Designing a minibinder against a YbjN domain protein

A phenylalanine near the end of a glycine-bearing helix is the most distinctive residue of this site, a large aromatic ring among small neighbors and polar loops. The target is a YbjN domain-containing protein from a Planctomycetota bacterium, and the binder has 63 residues. All structures and outcomes here are predictions from a model, with no experiment behind them.

Target sequence: MSDHSEDSVSIIDLVESVLAEDEWHYERNEETNVILSGVKCKNTTLRLAFDAKEESEILLMYGLLDGHAPADKMAEAAEFITRANFALLVGNFEMDYADGEIRFKVSVDFEGGTLTPIMIRNMISYCAITVNRYYGSLMGVLFGNLDPAEAAMAAEEADHDDDDHEHSEDCDHDAFDIEIDDSDEKPEDRA

Starting binder: QEETIEELLEEIAERLNSEQYKYFRKIFDSMDGSGLSDEHLINFLEYMLKNLGGDPYEFFFKF

The predicted pose of the binder on its target:
């Protein structure tokens, strides 16, 4: 017996409530139910796109990176992100070979369970922390002739710094400026 | 080497419009803030200058 119809909160409504409670700047597209948000970190600025697959009970979040891999650097970029991905607990970098776009993807299939606010906060934190850690080394690979193996090792050695705490407060969501691109057919561009 | 970076930045700034410079500067500042060596920063800046007459806009300035 269930008499709590108000308990049927959609995935995207839950995401919006978390962002609002934590005082993030965000925009919700009412036609697509995609939420755009973002964060300015010490070493990068990151756009976030939330795409809720309501019937499938899957939440997708994308961290959208500035900078595309040049055509002559895609092999090096692929090596770098493959090496970086192997070290990650949550989420992965991926690259579109059509144009060199690189993004970070976190997905949660919570079918048969419950999506909670802390899970959403953790998705954001993992993305922001990981992108902030790797972004400068990635740009060095793409544009600075940095060797991808050396770049990944250097970023991961910083990750192994002894006593430093990794906190989500290293990033400032108050400094984010939302940008909209309507020329792309990728999920993040349906917002 | 700091003089070289500043000279290259100034030359790039003269060749880009404000939107292009904003995008370029985000990338440069991220590389600089991540502690890349001056060698890699200079490589990036020289790469930009070499490609400004060609198609740097296609792979940098996707909108």
């Amino acid at each position: 017996m269930s008499d709590h119809s108000e308990d049927s909160v959609s995935i995207i409504d839950l995401v919006e409530s978390v962002l609002a409670e934590d005082e993030w700047h965000y925009e919700r597209n009412e036609e697509t139910n995609v939420i755009l948000s973002g964060v300015k970190c010490k070493n990068t600025t990151l756009r976030l796109a939330f795409d809720a697959k309501e019937e499938s009970e899957i939440l997708l979040m994308y961290g959208l990176l500035d900078g595309h891999a040049p055509a002559d650097k895609m092999a090096e970029a692929a090596e770098f992100i493959t090496r970086a991905n192997f070290a990650l607990l949550v989420g992965n970098f991926e690259m579109d070979y059509a144009d060199g776009e690189i993004r970070f993807k976190v997905s949660v299939d919570f079918e048969g369970g419950t999506l909670t606010p802390i899970m959403i906060r953790n998705m954001i934190s993992y993305c922001a922390i990981t992108v902030n850690r790797y972004y400068g080394s990635l740009m060095g690979v793409l544009f600075g002739n940095l060797d991808p193996a050396e770049a990944a090792m250097a970023a991961e050695e910083a990750d192994h710094d002894d006593d430093d705490h990794e906190h989500s407060e290293d990033c400032d969501h108050d400094a984010f400026d939302i940008e909209i691109d309507d020329s792309d057919e990728k999920p993040e561009d349906r917002a | 080497q700091e003089e070289t970076i500043e000279e290259l930045l100034e030359e790039i700034a003269e060749r880009l419009n404000s939107e292009q410079y904003k995008y370029f500067r985000k990338i440069f500042d991220s590389m600089d803030g991540s502690g890349l060596s001056d060698e890699h920063l200079i490589n990036f800046l020289e790469y930009m200058l070499k490609n400004l007459g060609g198609d740097p806009y296609e792979f940098f300035f996707k909108f």

The starting design has no reliably placed binding mode and serves as the first running best. Step one, F59Y with K62G, is computed to be unfavorable. It adds a hydroxyl in the binder's fourth helix and removes a charged side chain from the loop beyond. Neither version docks convincingly, so contacts cannot explain the result.

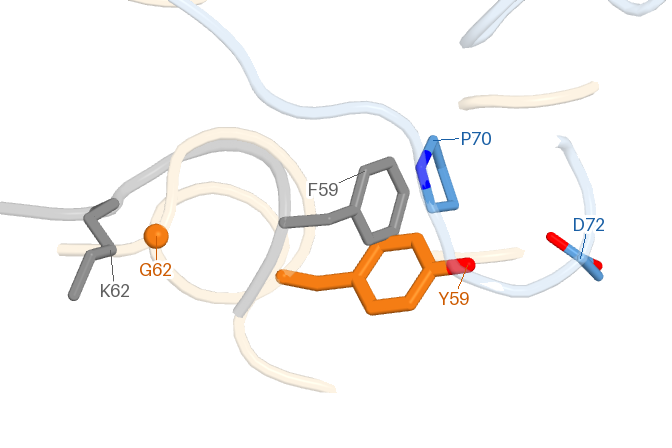
F59Y and K62G near target Pro70 and Asp72, with the old binder overlaid on the new pose; old side chains are gray, new ones orange and target residues blue. Throughout, dashed lines are the polar contacts of just the one model drawn; only those that persist from model to model count as bonds in the text.

With F44L, computed binding goes down. The binder's third helix trades an aromatic ring for a smaller aliphatic group, but the placement is still too uncertain to interpret.

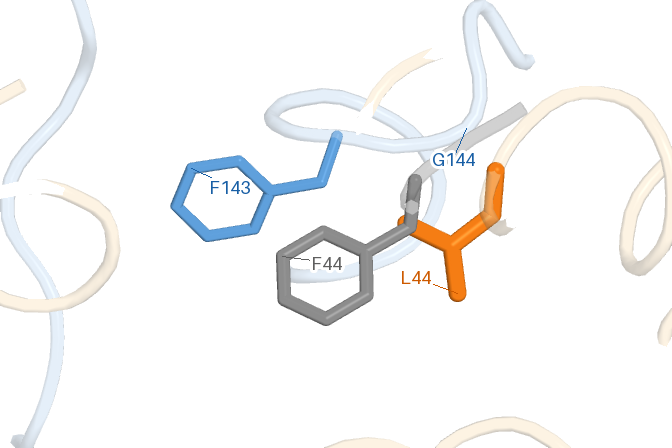
F44L beside target Phe143 and Gly144.

Y47L with F60L is inferior by the score. Rings in the third and fourth helices become leucines, again without a trustworthy pose, and their effects cannot be separated.

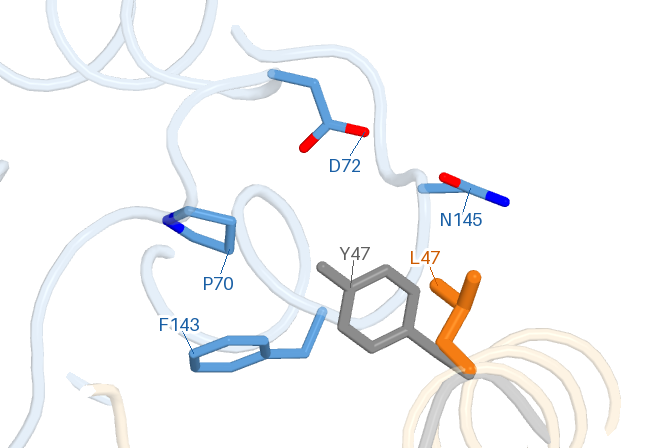
Y47L with target Pro70, Asp72, Phe143 and Asn145.

H40N leaves computed binding essentially unchanged. Asparagine keeps a compact hydrogen-bonding group in the third helix, but the docking remains unresolved and the starting design stays.

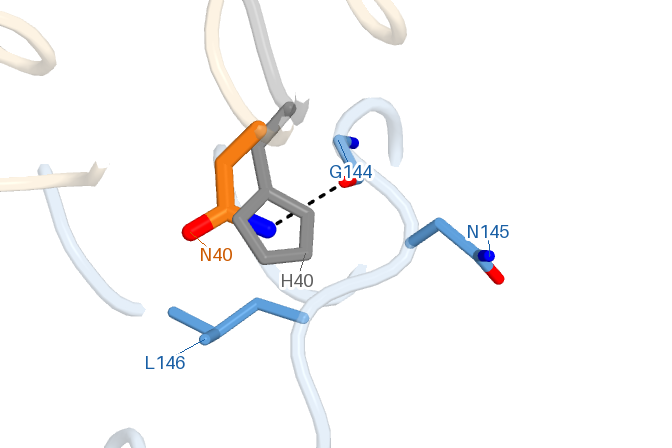
H40N beside target Gly144, Asn145 and Leu146.

G33N with F61L is predicted to stabilize the complex greatly, and the pair becomes the running best. A credible pose appears, in which Asn33 in the second helix grazes the target's Lys42 and Asn43, while Leu61 in the fourth rests against the target's Asp66. Replacing glycine may firm up the helix, and leucine may fit better than a ring, but either could be responsible.

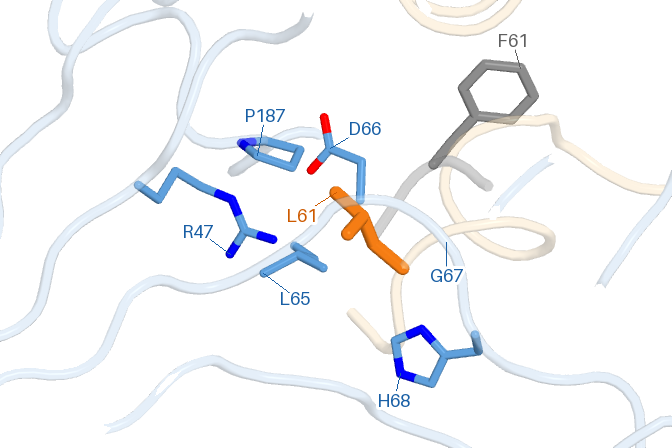
F61L, overlaid on the new pose, with target Arg47, Asp66, Gly67 and His68.

Computed binding goes down with E19R and L61H. Glu19 has no lasting partner, whereas Arg19 reaches the target's acidic tail, forming a salt bridge with Asp184 and a hydrogen bond to the Ile180 backbone. The binder shifts, its His40 picks up the target's Gly144, and His61 loses the Asp66 contact that leucine makes. The gains apparently fail to cover the losses.

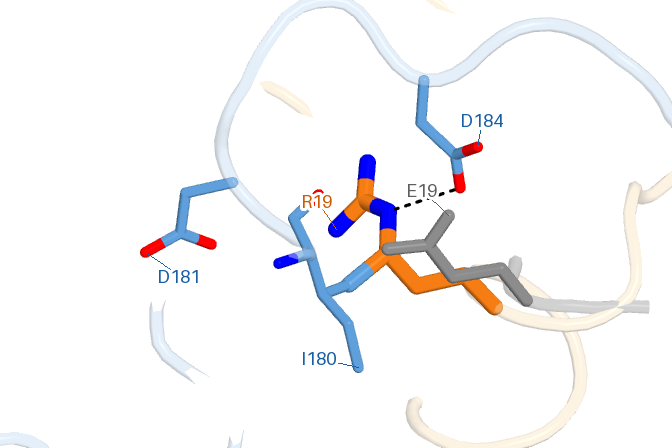
E19R, overlaid on the new pose, with target Ile180, Asp181 and Asp184.

N33S is computed to be unfavorable. Serine turns a glancing contact into a hydrogen bond with the target's Asn43, and the binder moves so that its Tyr21 meets the tail's Pro187. The contacts offer no clear reason for the decline.

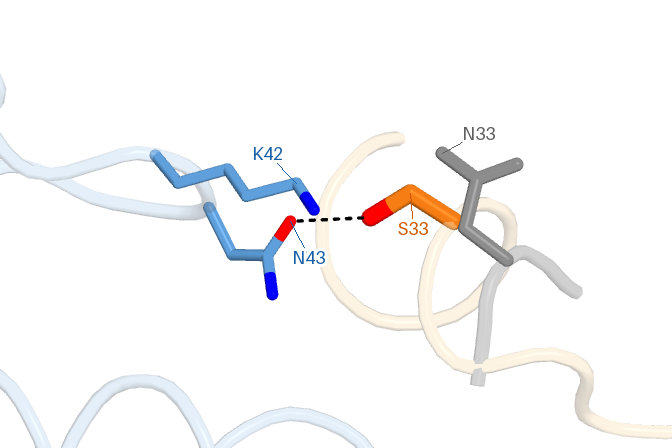
N33S beside target Lys42 and Asn43.

Y23V with Y47E is predicted to destabilize the complex severely. The binder's Tyr23 lies against the target's Asp66 and its Tyr47 against Phe143. Valine loses the former contact, and glutamate only brushes Phe143 and Asn145. As the pose moves, the binder's His40 and Asn43 also let go of Gly144, though Met31 and Phe44 gain contacts. A carboxylate is probably a poor partner for a nonpolar ring, but either substitution could carry the cost.

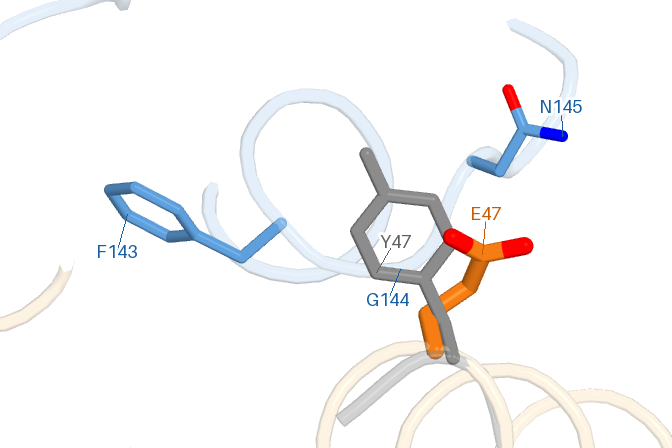
Y47E, overlaid on the new pose, with target Phe143, Gly144 and Asn145.

F63I is superior by the score and is carried forward. The binder's terminal residue goes from skimming the target's Arg47 to skimming Gly67 and His68. The benefit seems indirect: in the adjusted pose, Tyr23 hydrogen bonds to the Gly67 backbone and the binder's Lys26 forms a salt bridge with Asp66.

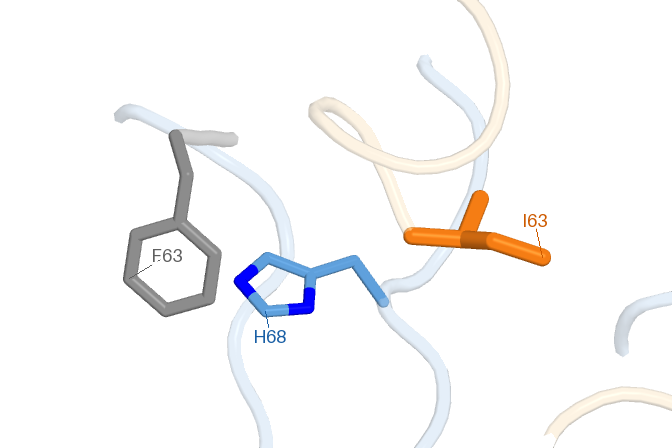
F63I, overlaid on the new pose, beside target His68.

With K22Q and L36T, computed binding drops sharply. Beforehand, the binder's Lys22 touches Asp181 in the target's tail, and Leu36, in a binder loop, sits against the target's Leu146. Afterward there is no dependable pose. Shortening a nonpolar contact and making it polar is a plausible cause, but so is losing a positive charge near the acidic tail.

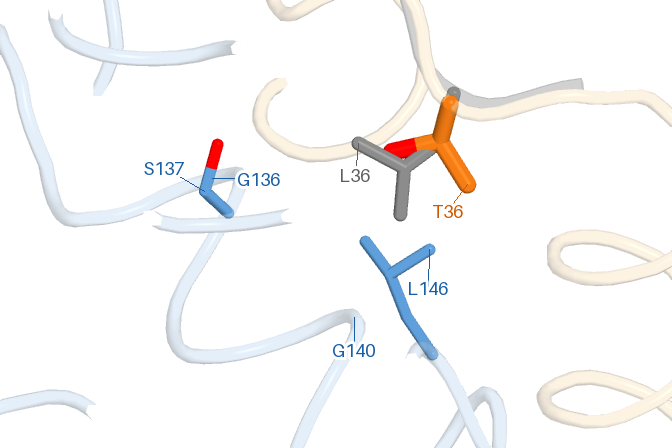
L36T with target Gly136, Ser137, Gly140 and Leu146.

F44A is predicted to destabilize the complex. The binder's Phe44 lies on Phe143 and shares a backbone hydrogen bond with it, while alanine touches only Gly144. The binder resettles, bringing Met48 onto Phe143 and Met31 onto Gly140, without making up the difference. Since leucine also fares worse here, the position seems to prefer a ring.

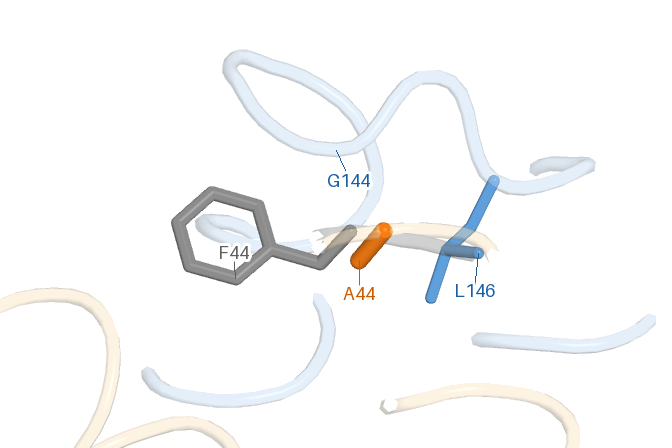
F44A, overlaid on the new pose, with target Gly144 and Leu146.

Computed binding goes up strongly with S18P, which joins the running best. Neither serine nor proline keeps a contact with the target, so proline may act by constraining the backbone near the start of the second helix. In the new pose, Met31 meets the target's Gly136 and Met48 meets Phe143. Tyr23 switches its hydrogen bond from the Gly67 backbone to Asp66, and Lys26 gives up its salt bridge.

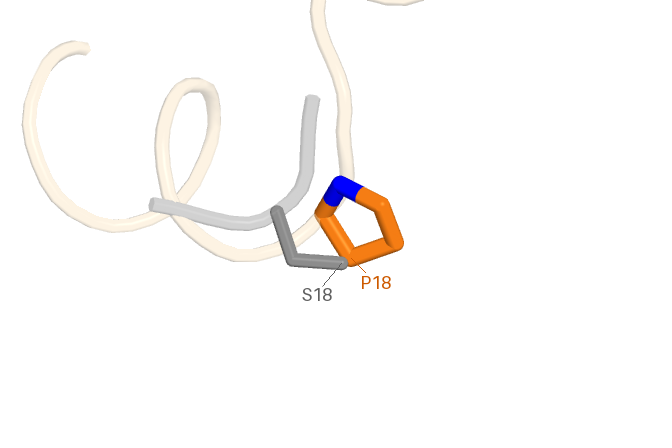
S18P, overlaid on the new pose, with no target residue near enough to draw.

K26R is computed to be highly unfavorable. The binder's Lys26 now rests on the target's Thr44, whereas arginine forms a salt bridge with Asp66. Tyr23 returns to the Gly67 backbone, and Met31 and Met48 lose Gly136 and Phe143. Arginine may compete with Tyr23 for the aspartate, undoing the arrangement that comes with the proline.

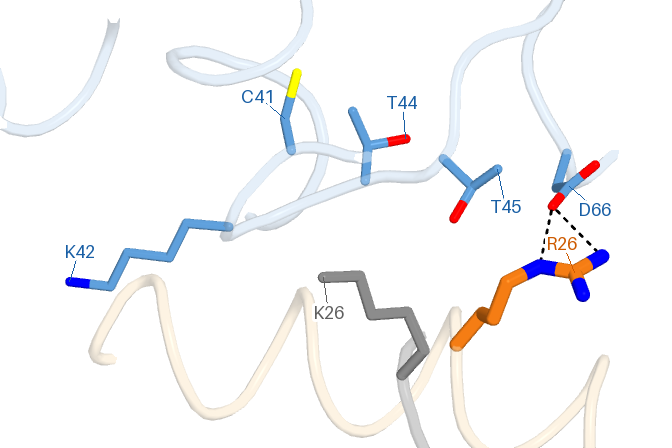
K26R with target Lys42, Thr44, Thr45 and Asp66.

S34A with F59N is far inferior by the score. Alanine keeps serine's contact with the target's Gly136, but Asn59 loses the hold that Phe59 has on Phe143. With the shift, Met48 also leaves Phe143, and Tyr23's hydrogen bond and Phe60's packing at Asp66 disappear. The missing ring is the likelier cause, although neither substitution is tried alone.

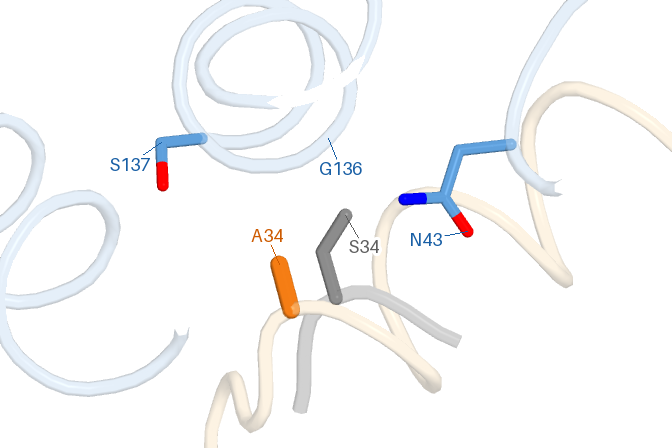
S34A with target Asn43, Gly136 and Ser137.

H40Y is predicted to destabilize the complex badly. The binder's His40 hydrogen bonds to the Gly144 backbone and leans on Leu146, and with tyrosine the pose becomes unreliable. Tyrosine is probably too long to supply the same bond, which fits the earlier indifference to the smaller asparagine, though that comparison lacks a settled pose.

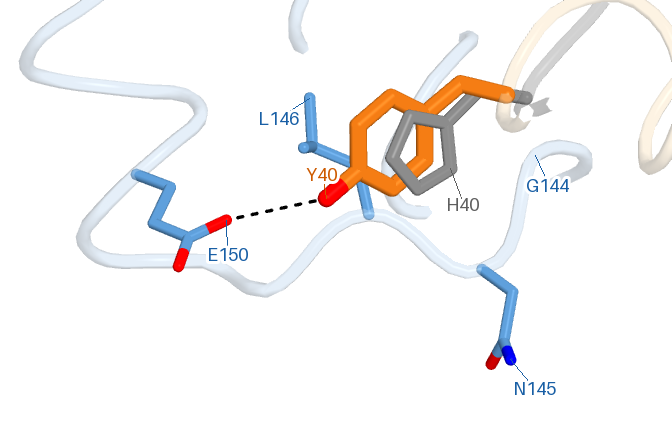
H40Y with target Gly144, Asn145, Leu146 and Glu150.

On its own, E19R makes computed binding fall steeply. Arginine again gives an unengaged position a salt bridge to the target's Asp184, and the binder's Asn17 and Lys22 also bond to the tail. Meanwhile, Tyr23 trades Asp66 for the Gly67 backbone, Ser30 leaves the target's Asn43, and Met31 leaves Gly136. The tail, likely flexible, seems to draw the binder away from a better fit on the folded domain.

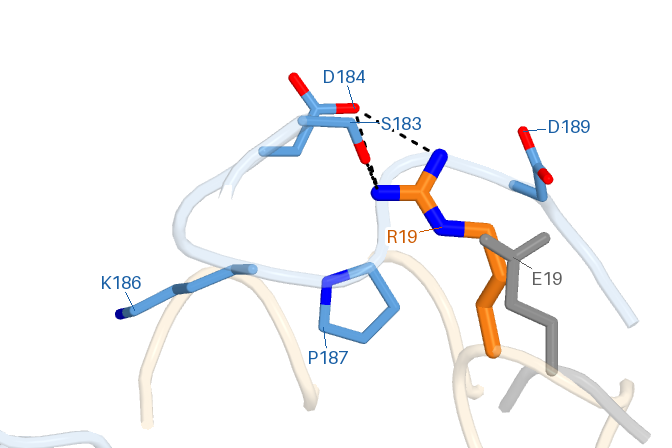
E19R, overlaid on the new pose, with target Ser183, Asp184, Pro187 and Asp189.

H40Y with F60I is computed to be very unfavorable, and no convincing pose survives. Besides the His40 contacts, this forfeits those of the binder's Phe60, which lies against Asp66 and Gly67 and shares a backbone hydrogen bond with Gly67. H40Y does comparable damage alone, so little can be concluded about isoleucine.

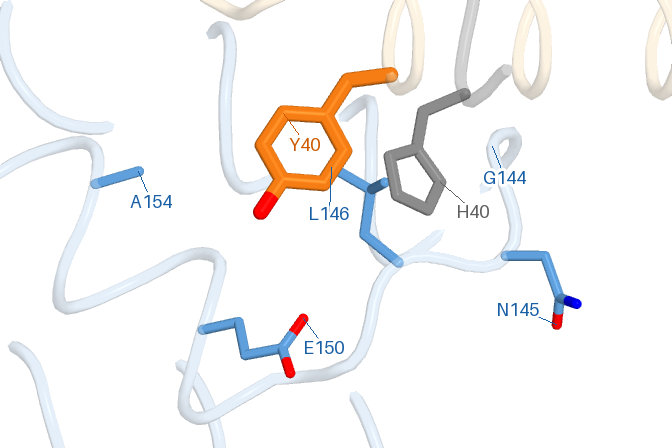
H40Y with target Gly144, Asn145, Leu146, Glu150 and Ala154.

The best design overall carries S18P, G33N, F61L and F63I. It is far superior to the start by the score, and its interface is predicted with confidence.

Final binder: QEETIEELLEEIAERLNPEQYKYFRKIFDSMDNSGLSDEHLINFLEYMLKNLGGDPYEFFLKI

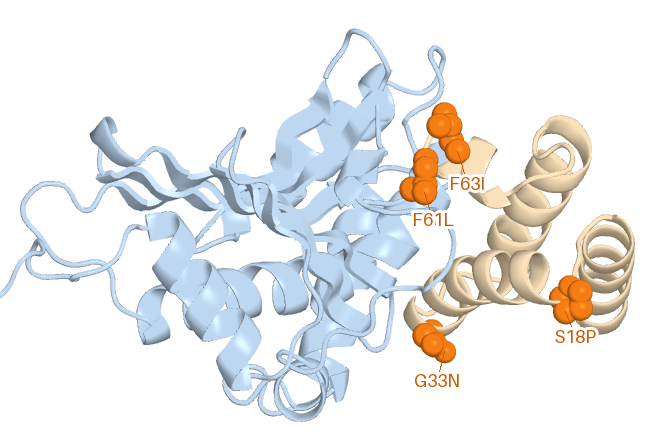
The final complex, with the target pale blue, the binder pale orange and the side chains that differ from the start as orange spheres.

The predictions favor surrounding the target's Phe143 with large, mostly aromatic side chains, here the binder's Phe44, Tyr47, Met48 and Phe59. Next door, the Gly144 backbone suits compact hydrogen-bond donors, the binder's His40 and Asn43, while Leu36 covers Leu146. Ser30, Met31 and Ser34 fit along the target helix bearing Tyr135, Gly136 and Met139.

At the target's Asp66 loop, the modelled interface favors a hydrogen bond from Tyr23 and packing from Phe60 and Leu61. Nearby, Lys26 rests on Thr44, and Lys62 reaches His68 and the Asp99 backbone. Pro18, Asn33 and Ile63 are worth keeping despite little direct contact. The predictions argue against small or polar replacements around Phe143, tyrosine at position 40, and arginine at 19 or 26, where a new salt bridge comes at the expense of existing contacts.